Side-chain swaps in a nanobody against archease

The target is archease from a bacterium of the Terrabacteria group. The nanobody's site spans a helical surface, a neighbouring strand edge and nearby strands and loops.

Target sequence: MTRFDIIDHTADAGIVAYGNDLREAFANAAYGMFSLVAELNGIGEGSCHEVNVEATDQEALLVAWLNELLYLFDVERVIFHRFDIIELENNRLQAKAYGEKIDKSRHLLKTEVKAATYHSLKIEKENGFRIQVILDM

Starting nanobody: QGQLVESGGGLVQPGGSLRLSCADAGDNFSDYVMAWYRQAPGKERELVARIYPNGSKVYADFVKGRFTISRDNAKSTLYLQMNSLKPEDTAMYYCARYDVSDITKEYWGQGTRVTVSA

Backbone model:
């Protein structure tokens, strides 16, 4: 199953993430975002960060989820590559993000992602879930 | 001029409640990500809660539903309602703000002290 695709239109950059359920789609959205940030193959799991988000709707929840991970990447200097969504109900998310401290001698950093945005944001249910999110790069 | 002024700290018994406030004298309060951090003696500063412009809230695991972050954009004020306080919540509590697109320009208040003791 394809986890995500990259969007690279003239004015828009971002990802489309897929899942059999919404938890998987949220995890794959985070994975897709970090695949733009760094080469994720070979990233270890010496760091674990818990993320607990509440929001008013699913779109706000997704944006806050992704932006919190970007905050942790910037502040904690951790490249995340695996996301365990423990709870995703009632516009609440509890997750664990796994990765390791950035080591420029071993890790390949790619593109800077500044934020996830509401621009053209879509969460659709068609034979599973499809999330489209445009990133400020 | 992003001056942040915290208030509402004090001495409280275990199980008690406090409401912290943070007034932002700057412009564009509603556009900022706002957060509460705390620092106990000899420890590193740690996140307590964060609130995004869209109203989404993030809580540290240790909060366990005991604290609620909120904001009043009309008053340019951030709040932290703290219930079921424990001795381990004793710390200096700091208000912080940043733009979601520029985390490196985070501004901090001077803090308000919370002491939880019998």
């Amino acid at each position: 199953m394809t986890r995500f695709d990259i969007i690279d239109h003239t004015a828009d950059a971002g990802i489309v993430a897929y899942g059999n359920d919404l938890r998987e789609a949220f995890a794959n959205a985070a994975y897709g975002m970090f695949s733009l940030v760094a080469e994720l193959n070979g990233i270890g799991e010496g760091s674990c960060h818990e993320v607990n988000v509440e929001a008013t709707d699913q779109e706000a929840l997704l944006v806050a989820w992704l932006n919190e991970l970007l905050y942790l990447f910037d502040v904690e200097r951790v490249i995340f590559h695996r996301f365990d969504i423990i709870e995703l109900e009632n516009n609440r998310l509890q997750a664990k993000a796994y990765g390791e401290k950035i080591d420029k001698s071993r890790h390949l950093l790619k593109t800077e992602v500044k934020a996830a945005t509401y621009h053209s944001l879509k969460i659709e249910k068609e034979n599973g879930f499809r999330i489209q999110v445009i990133l400020d790069m | 001029q992003g001056q942040l002024v915290e208030s509402g700290g004090g001495l409280v018994q275990p199980g008690g409640s406090l409401r912290l406030s943070c007034a932002d004298a700057g412009d564009n309060f509603s556009d900022y990500v706002m957060a509460w951090y705390r620092q106990a003696p000899g420890k590193e500063r740690e996140l307590v809660a964060r609130i995004y412009p869209n109203g989404s809230k993030v809580y540290a695991d240790f909060v366990k539903g005991r604290f609620t972050i909120s904001r009043d954009n009309a008053k340019s004020t951030l709040y932290l309602q703290m219930n079921s306080l424990k001795p381990e919540d004793t710390a200096m509590y700091y208000c912080a703000r940043y733009d979601v697109s520029d985390i490196t320009k985070e501004y901090w208040g001077q803090g308000t002290r919370v002491t939880v003791s019998a």

None of these nanobodies has been made or assayed; all structures and binding effects are predictions. Residues are numbered sequentially along each chain, without an antibody scheme. Every swap is in the binder, and each variant is compared with the parent, the best design so far, which stays unless a replacement is named.

1. Problem: Binder R50, in CDR2, forms a salt bridge with target E68 and rests against target Y71. What does R50H do? Solution: The modelled interaction gets stronger, and this variant becomes the parent. Histidine hydrogen-bonds to E68 and still meets Y71. These contacts do not explain the gain.

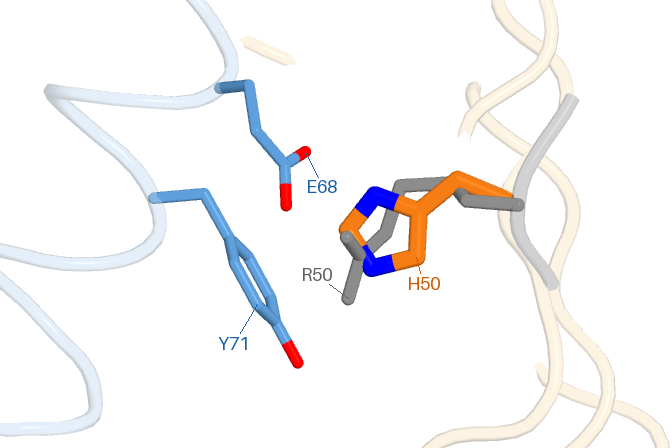
R50H beside target E68 and Y71, with the old side chain gray, the new one orange and target residues blue. Throughout, dashed lines are the polar contacts of just the one model drawn; the text counts only contacts that most of the models share.

2. Problem: In CDR2, K57 shares a backbone hydrogen bond with target E54. How does K57F fare? Solution: The modelled interaction gets much weaker. No reliable pose emerges, and a backbone contact alone cannot explain why the side chain matters.

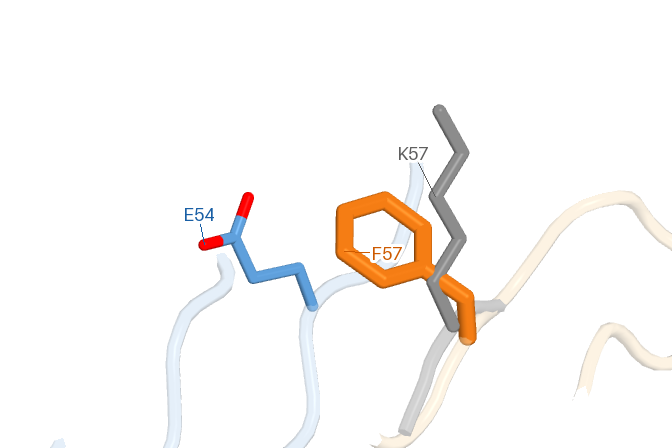
K57F beside target E54.

3. Problem: CDR2's S56 lies against target A55 and hydrogen-bonds to the backbone of target A60. What follows from S56F? Solution: A much weaker modelled interaction results. The binder cannot be placed with confidence, perhaps because the ring needs more room than serine.

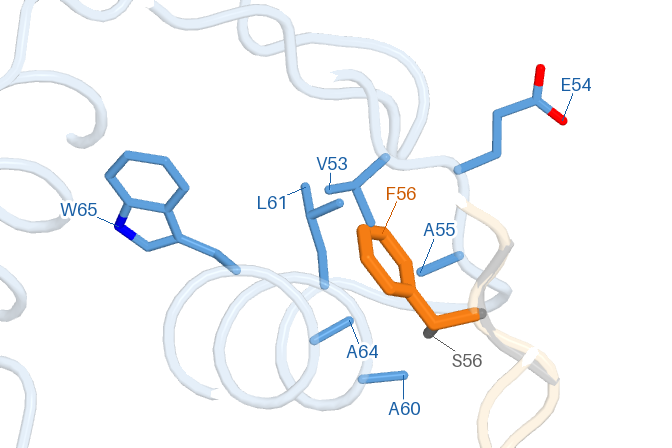
S56F laid onto the parent's pose, near target A55, A60 and A64.

4. Problem: N54, in CDR2, touches target Y118 and hydrogen-bonds to it. What about N54S? Solution: The modelled interaction is essentially unchanged, so the parent stays. Serine only grazes target T56, A60 and Y118, suggesting that the hydrogen bond is dispensable.

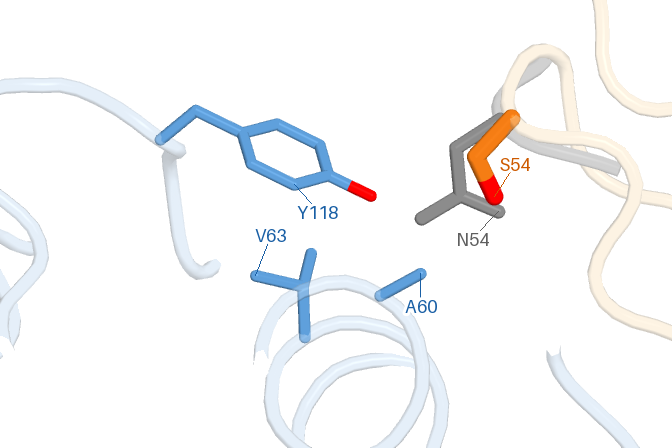
N54S with target A60, V63 and Y118.

5. Problem: In CDR2, Y52 contacts target A64 and N67 and hydrogen-bonds to target E68's side chain and backbone, while binder G55 brushes target E54. What does Y52W/G55A do? Solution: It makes the modelled interaction far weaker. Tryptophan keeps only N67, alanine finds no steady contact, and binder V100 loses target N67. Losing tyrosine's hydroxyl may matter, but either swap could be responsible.

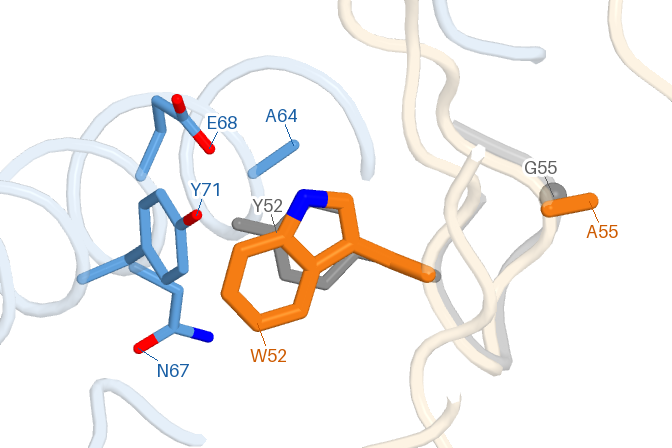
Y52W/G55A with target A64, N67, E68 and Y71.

6. Problem: Binder S56 still meets target A55 and the backbone of target A60. How does S56I compare? Solution: The modelled interaction weakens sharply. The pose is uncertain; branched isoleucine is probably too bulky here.

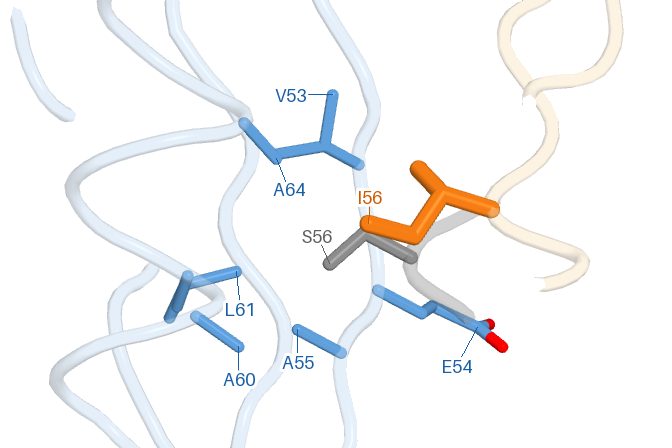
S56I among target A55, A60, L61 and A64.

7. Problem: What happens when S56A replaces that same serine beside target A55 and A60? Solution: The modelled interaction strengthens, and the swap is carried forward. Alanine keeps the A55 contact without the hydrogen bond. A methyl group plausibly suits this tight, largely nonpolar spot better than a hydroxyl-bearing side chain.

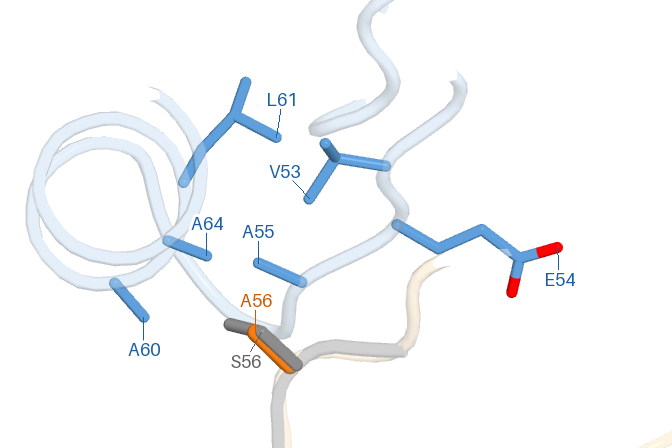
S56A among target A55, A60, L61 and A64.

8. Problem: Binder N54 now touches target A60 and Y118, hydrogen-bonding to the latter. What does N54L bring? Solution: The modelled interaction gets weaker. Leucine retains only packing against Y118. Since serine is tolerated without the bond, leucine's bulk or nonpolar character is the likelier cause.

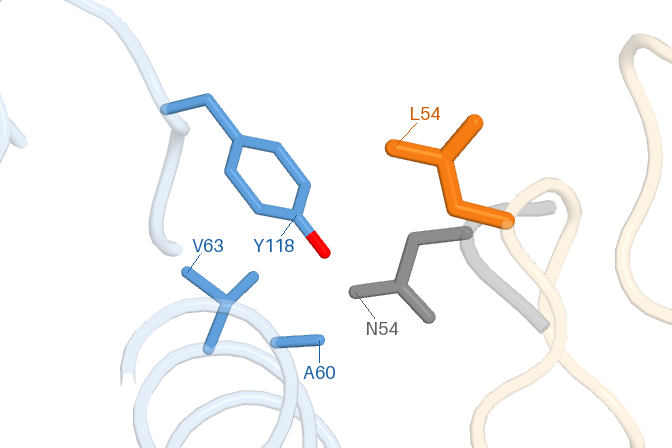
N54L with target A60, V63 and Y118.

9. Problem: Binder Y52 engages target A64, N67 and E68, and binder K57 pairs with target E54's backbone. How does Y52H/K57I fare? Solution: The modelled interaction is far weaker. No dependable pose is found. Histidine may fall short of tyrosine's partners, though the two swaps cannot be judged separately.

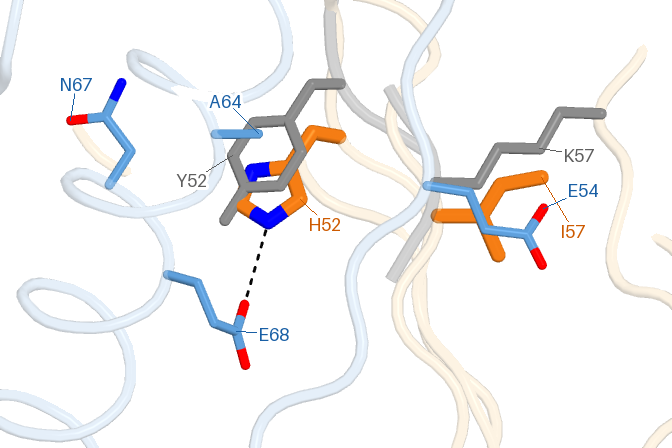
Y52H/K57I with target E54, A64, N67 and E68.

10. Problem: CDR2's V58 nestles against target V53 and E68. What is the effect of V58L? Solution: The modelled interaction becomes much weaker. Leucine touches the same residues, and binder framework residue D61 gains contact with target E50, another acid. The larger side chain may shift the fit, but the contacts give no clear explanation.

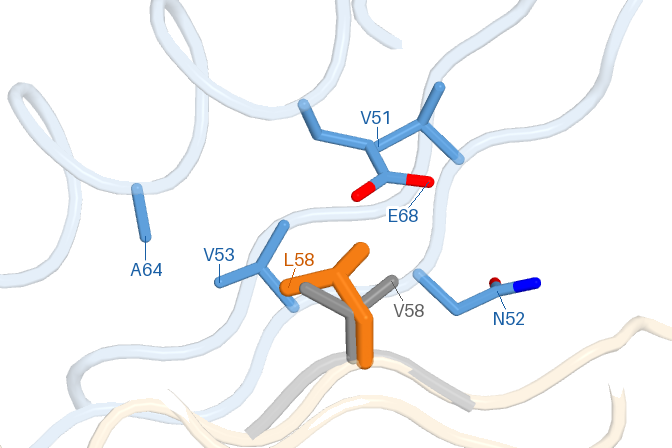
V58L near target V53, A64 and E68.

11. Problem: S101, in CDR3, only skims target K114, A115 and D136. What does S101W do? Solution: It greatly weakens the modelled interaction. Tryptophan does lie against target A115, T117 and D136, but covering a charged aspartate with a large ring may cost more than the packing returns.

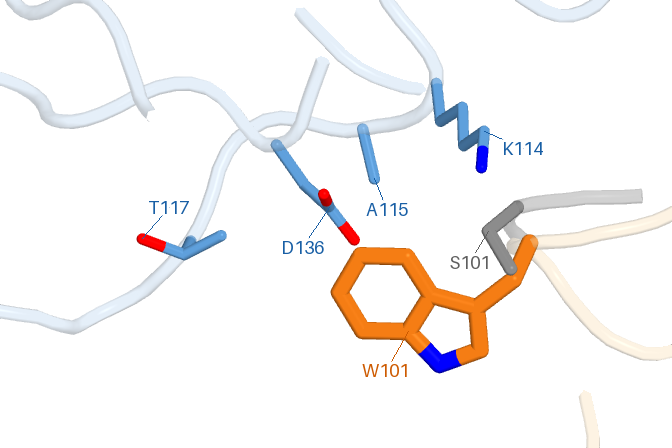
S101W with target K114, A115, T117 and D136.

12. Problem: Binder A56 touches target A55, while CDR2's Y59 pairs with target N52's backbone and leans on target E54. What comes of A56R/Y59F? Solution: The modelled interaction gets far weaker. The binder has no trustworthy placement. Arginine's size is the likely culprit, given the earlier swaps at 56, although Y59F may contribute.

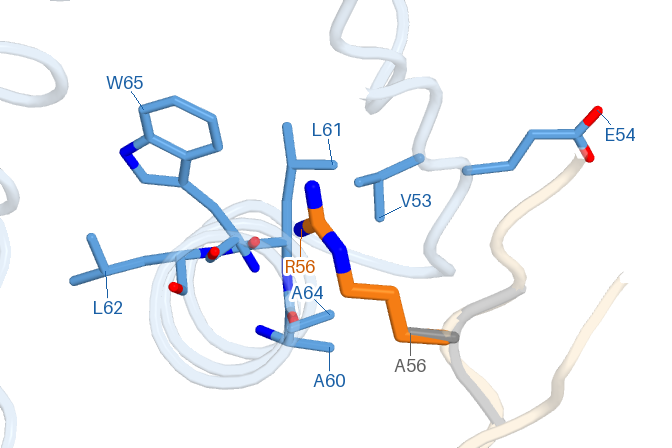
A56R laid onto the parent's pose, near target V53, A60, L61 and A64.

13. Problem: Binder H50 hydrogen-bonds to target E68 and touches target Y71; binder Y59 meets target N52 and E54. How does H50R/Y59R compare? Solution: A stronger modelled interaction makes this the new parent. R50 restores the salt bridge, R59 keeps the backbone bond and packs against N52, and binder E106 now touches and hydrogen-bonds to Y71. Histidine wins at 50 in the first variant, so Y59R may supply the gain, perhaps through positive charge near an acidic strand, but it is never tested alone.

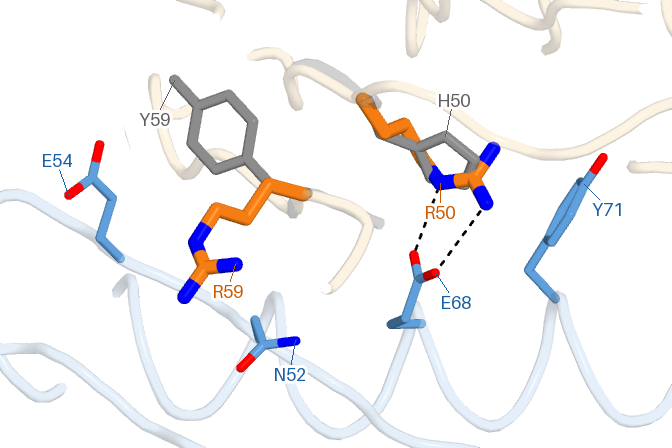
H50R/Y59R with target N52, E54, E68 and Y71.

14. Problem: In CDR3, S101 lightly brushes target K114, A115 and D136, and binder I103 rests on target Y71 and D74. What does S101R/I103P do? Solution: The modelled interaction grows stronger, and both swaps join the parent. Arginine forms a salt bridge with D136 despite the positive K114 nearby, while proline keeps isoleucine's contacts. Binder R50 gains a hydrogen bond to Y71, and binder T104 reaches D74. Charge pairing, a stiffer loop or both could be responsible.

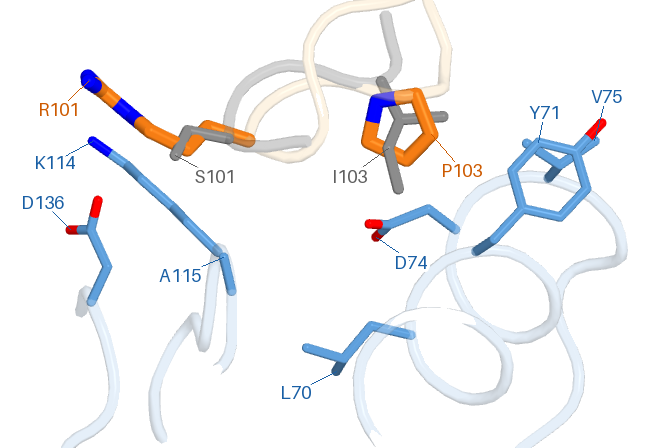
S101R/I103P with target Y71, D74, K114 and D136.

15. Problem: Binder V58 still sits against target V53 and E68. What about V58T? Solution: The modelled interaction turns much weaker. Threonine keeps both contacts, but binder R50 loses its hydrogen bond to target Y71, and binder D61 leaves target E50. As threonine is about valine's size, burying its hydroxyl is a plausible cost.

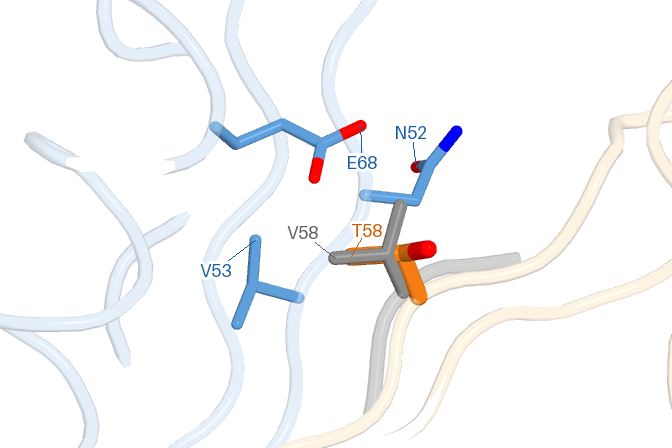
V58T with target N52, V53 and E68.

16. Problem: Binder A56 lies against target A55. How does A56H fare? Solution: The modelled interaction weakens greatly. No pose can be assigned with confidence, again suggesting too little room for a large side chain.

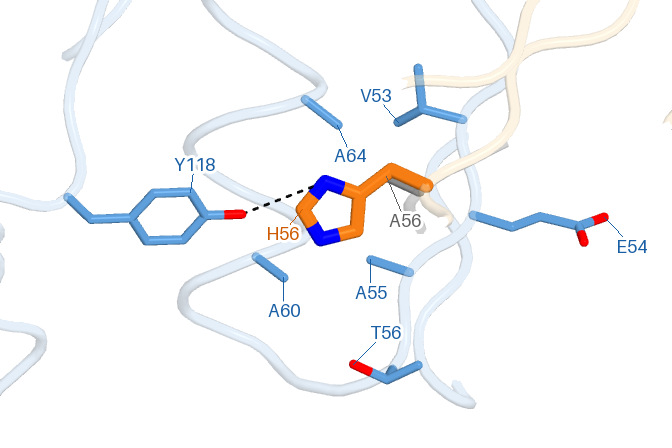
A56H near target A55, A60 and A64.

17. Problem: Binder R59 packs against target N52 and shares a backbone hydrogen bond with it. What does R59G change? Solution: The modelled interaction gets weaker. The backbone bond survives, but the packing goes, as do binder R50's hydrogen bond to target Y71 and binder D61's contact with target E50. Flexible glycine may loosen the paired strand.

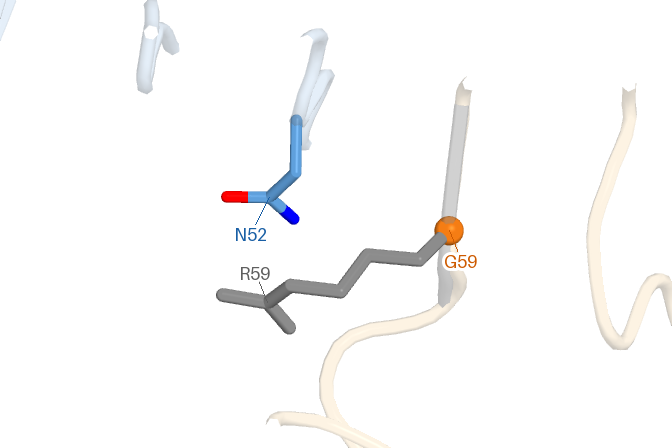
R59G beside target N52.

The best design is variant 14, which differs from the start by S56A/Y59R/S101R/I103P. Its modelled interaction is far stronger than the starting nanobody's, and its interface is predicted with confidence.

Final nanobody: QGQLVESGGGLVQPGGSLRLSCADAGDNFSDYVMAWYRQAPGKERELVARIYPNGAKVRADFVKGRFTISRDNAKSTLYLQMNSLKPEDTAMYYCARYDVRDPTKEYWGQGTRVTVSA

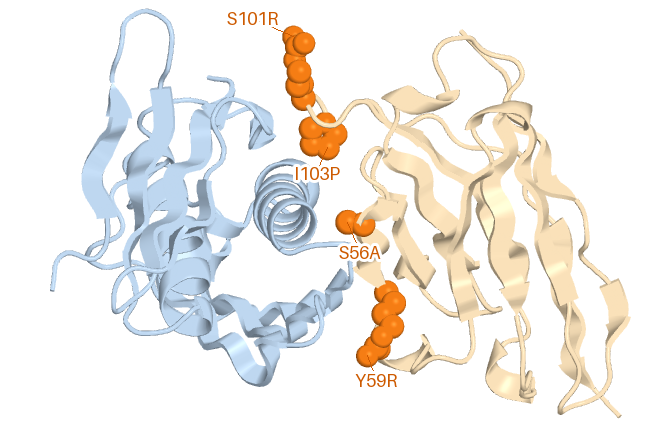
The final complex, with the target pale blue, the binder pale orange and the S56A/Y59R/S101R/I103P side chains as orange spheres.

The predictions favor a binder that pairs its CDR2 backbone, at 57 and 59, with target E54 and N52, while covering target N67, E68 and Y71 on the adjacent helix. Binder Y52 and either arginine or histidine at 50 give target E68 polar partners, and binder Y37, Y98, P103 and E106 surround target Y71. The preferred side chains are small and polar at 54, tiny at 56 (ideally alanine), lysine at 57 and valine at 58. Arginine at 59, arginine at 101 facing target D136, and proline at 103 are also favored, though only as parts of paired swaps.

The predictions argue against bulk at binder position 56, leucine at 54, phenylalanine at 57, leucine or threonine at 58, glycine at 59 and tryptophan at 101. Both variants that replace binder Y52 also fare badly, although each carries a second swap.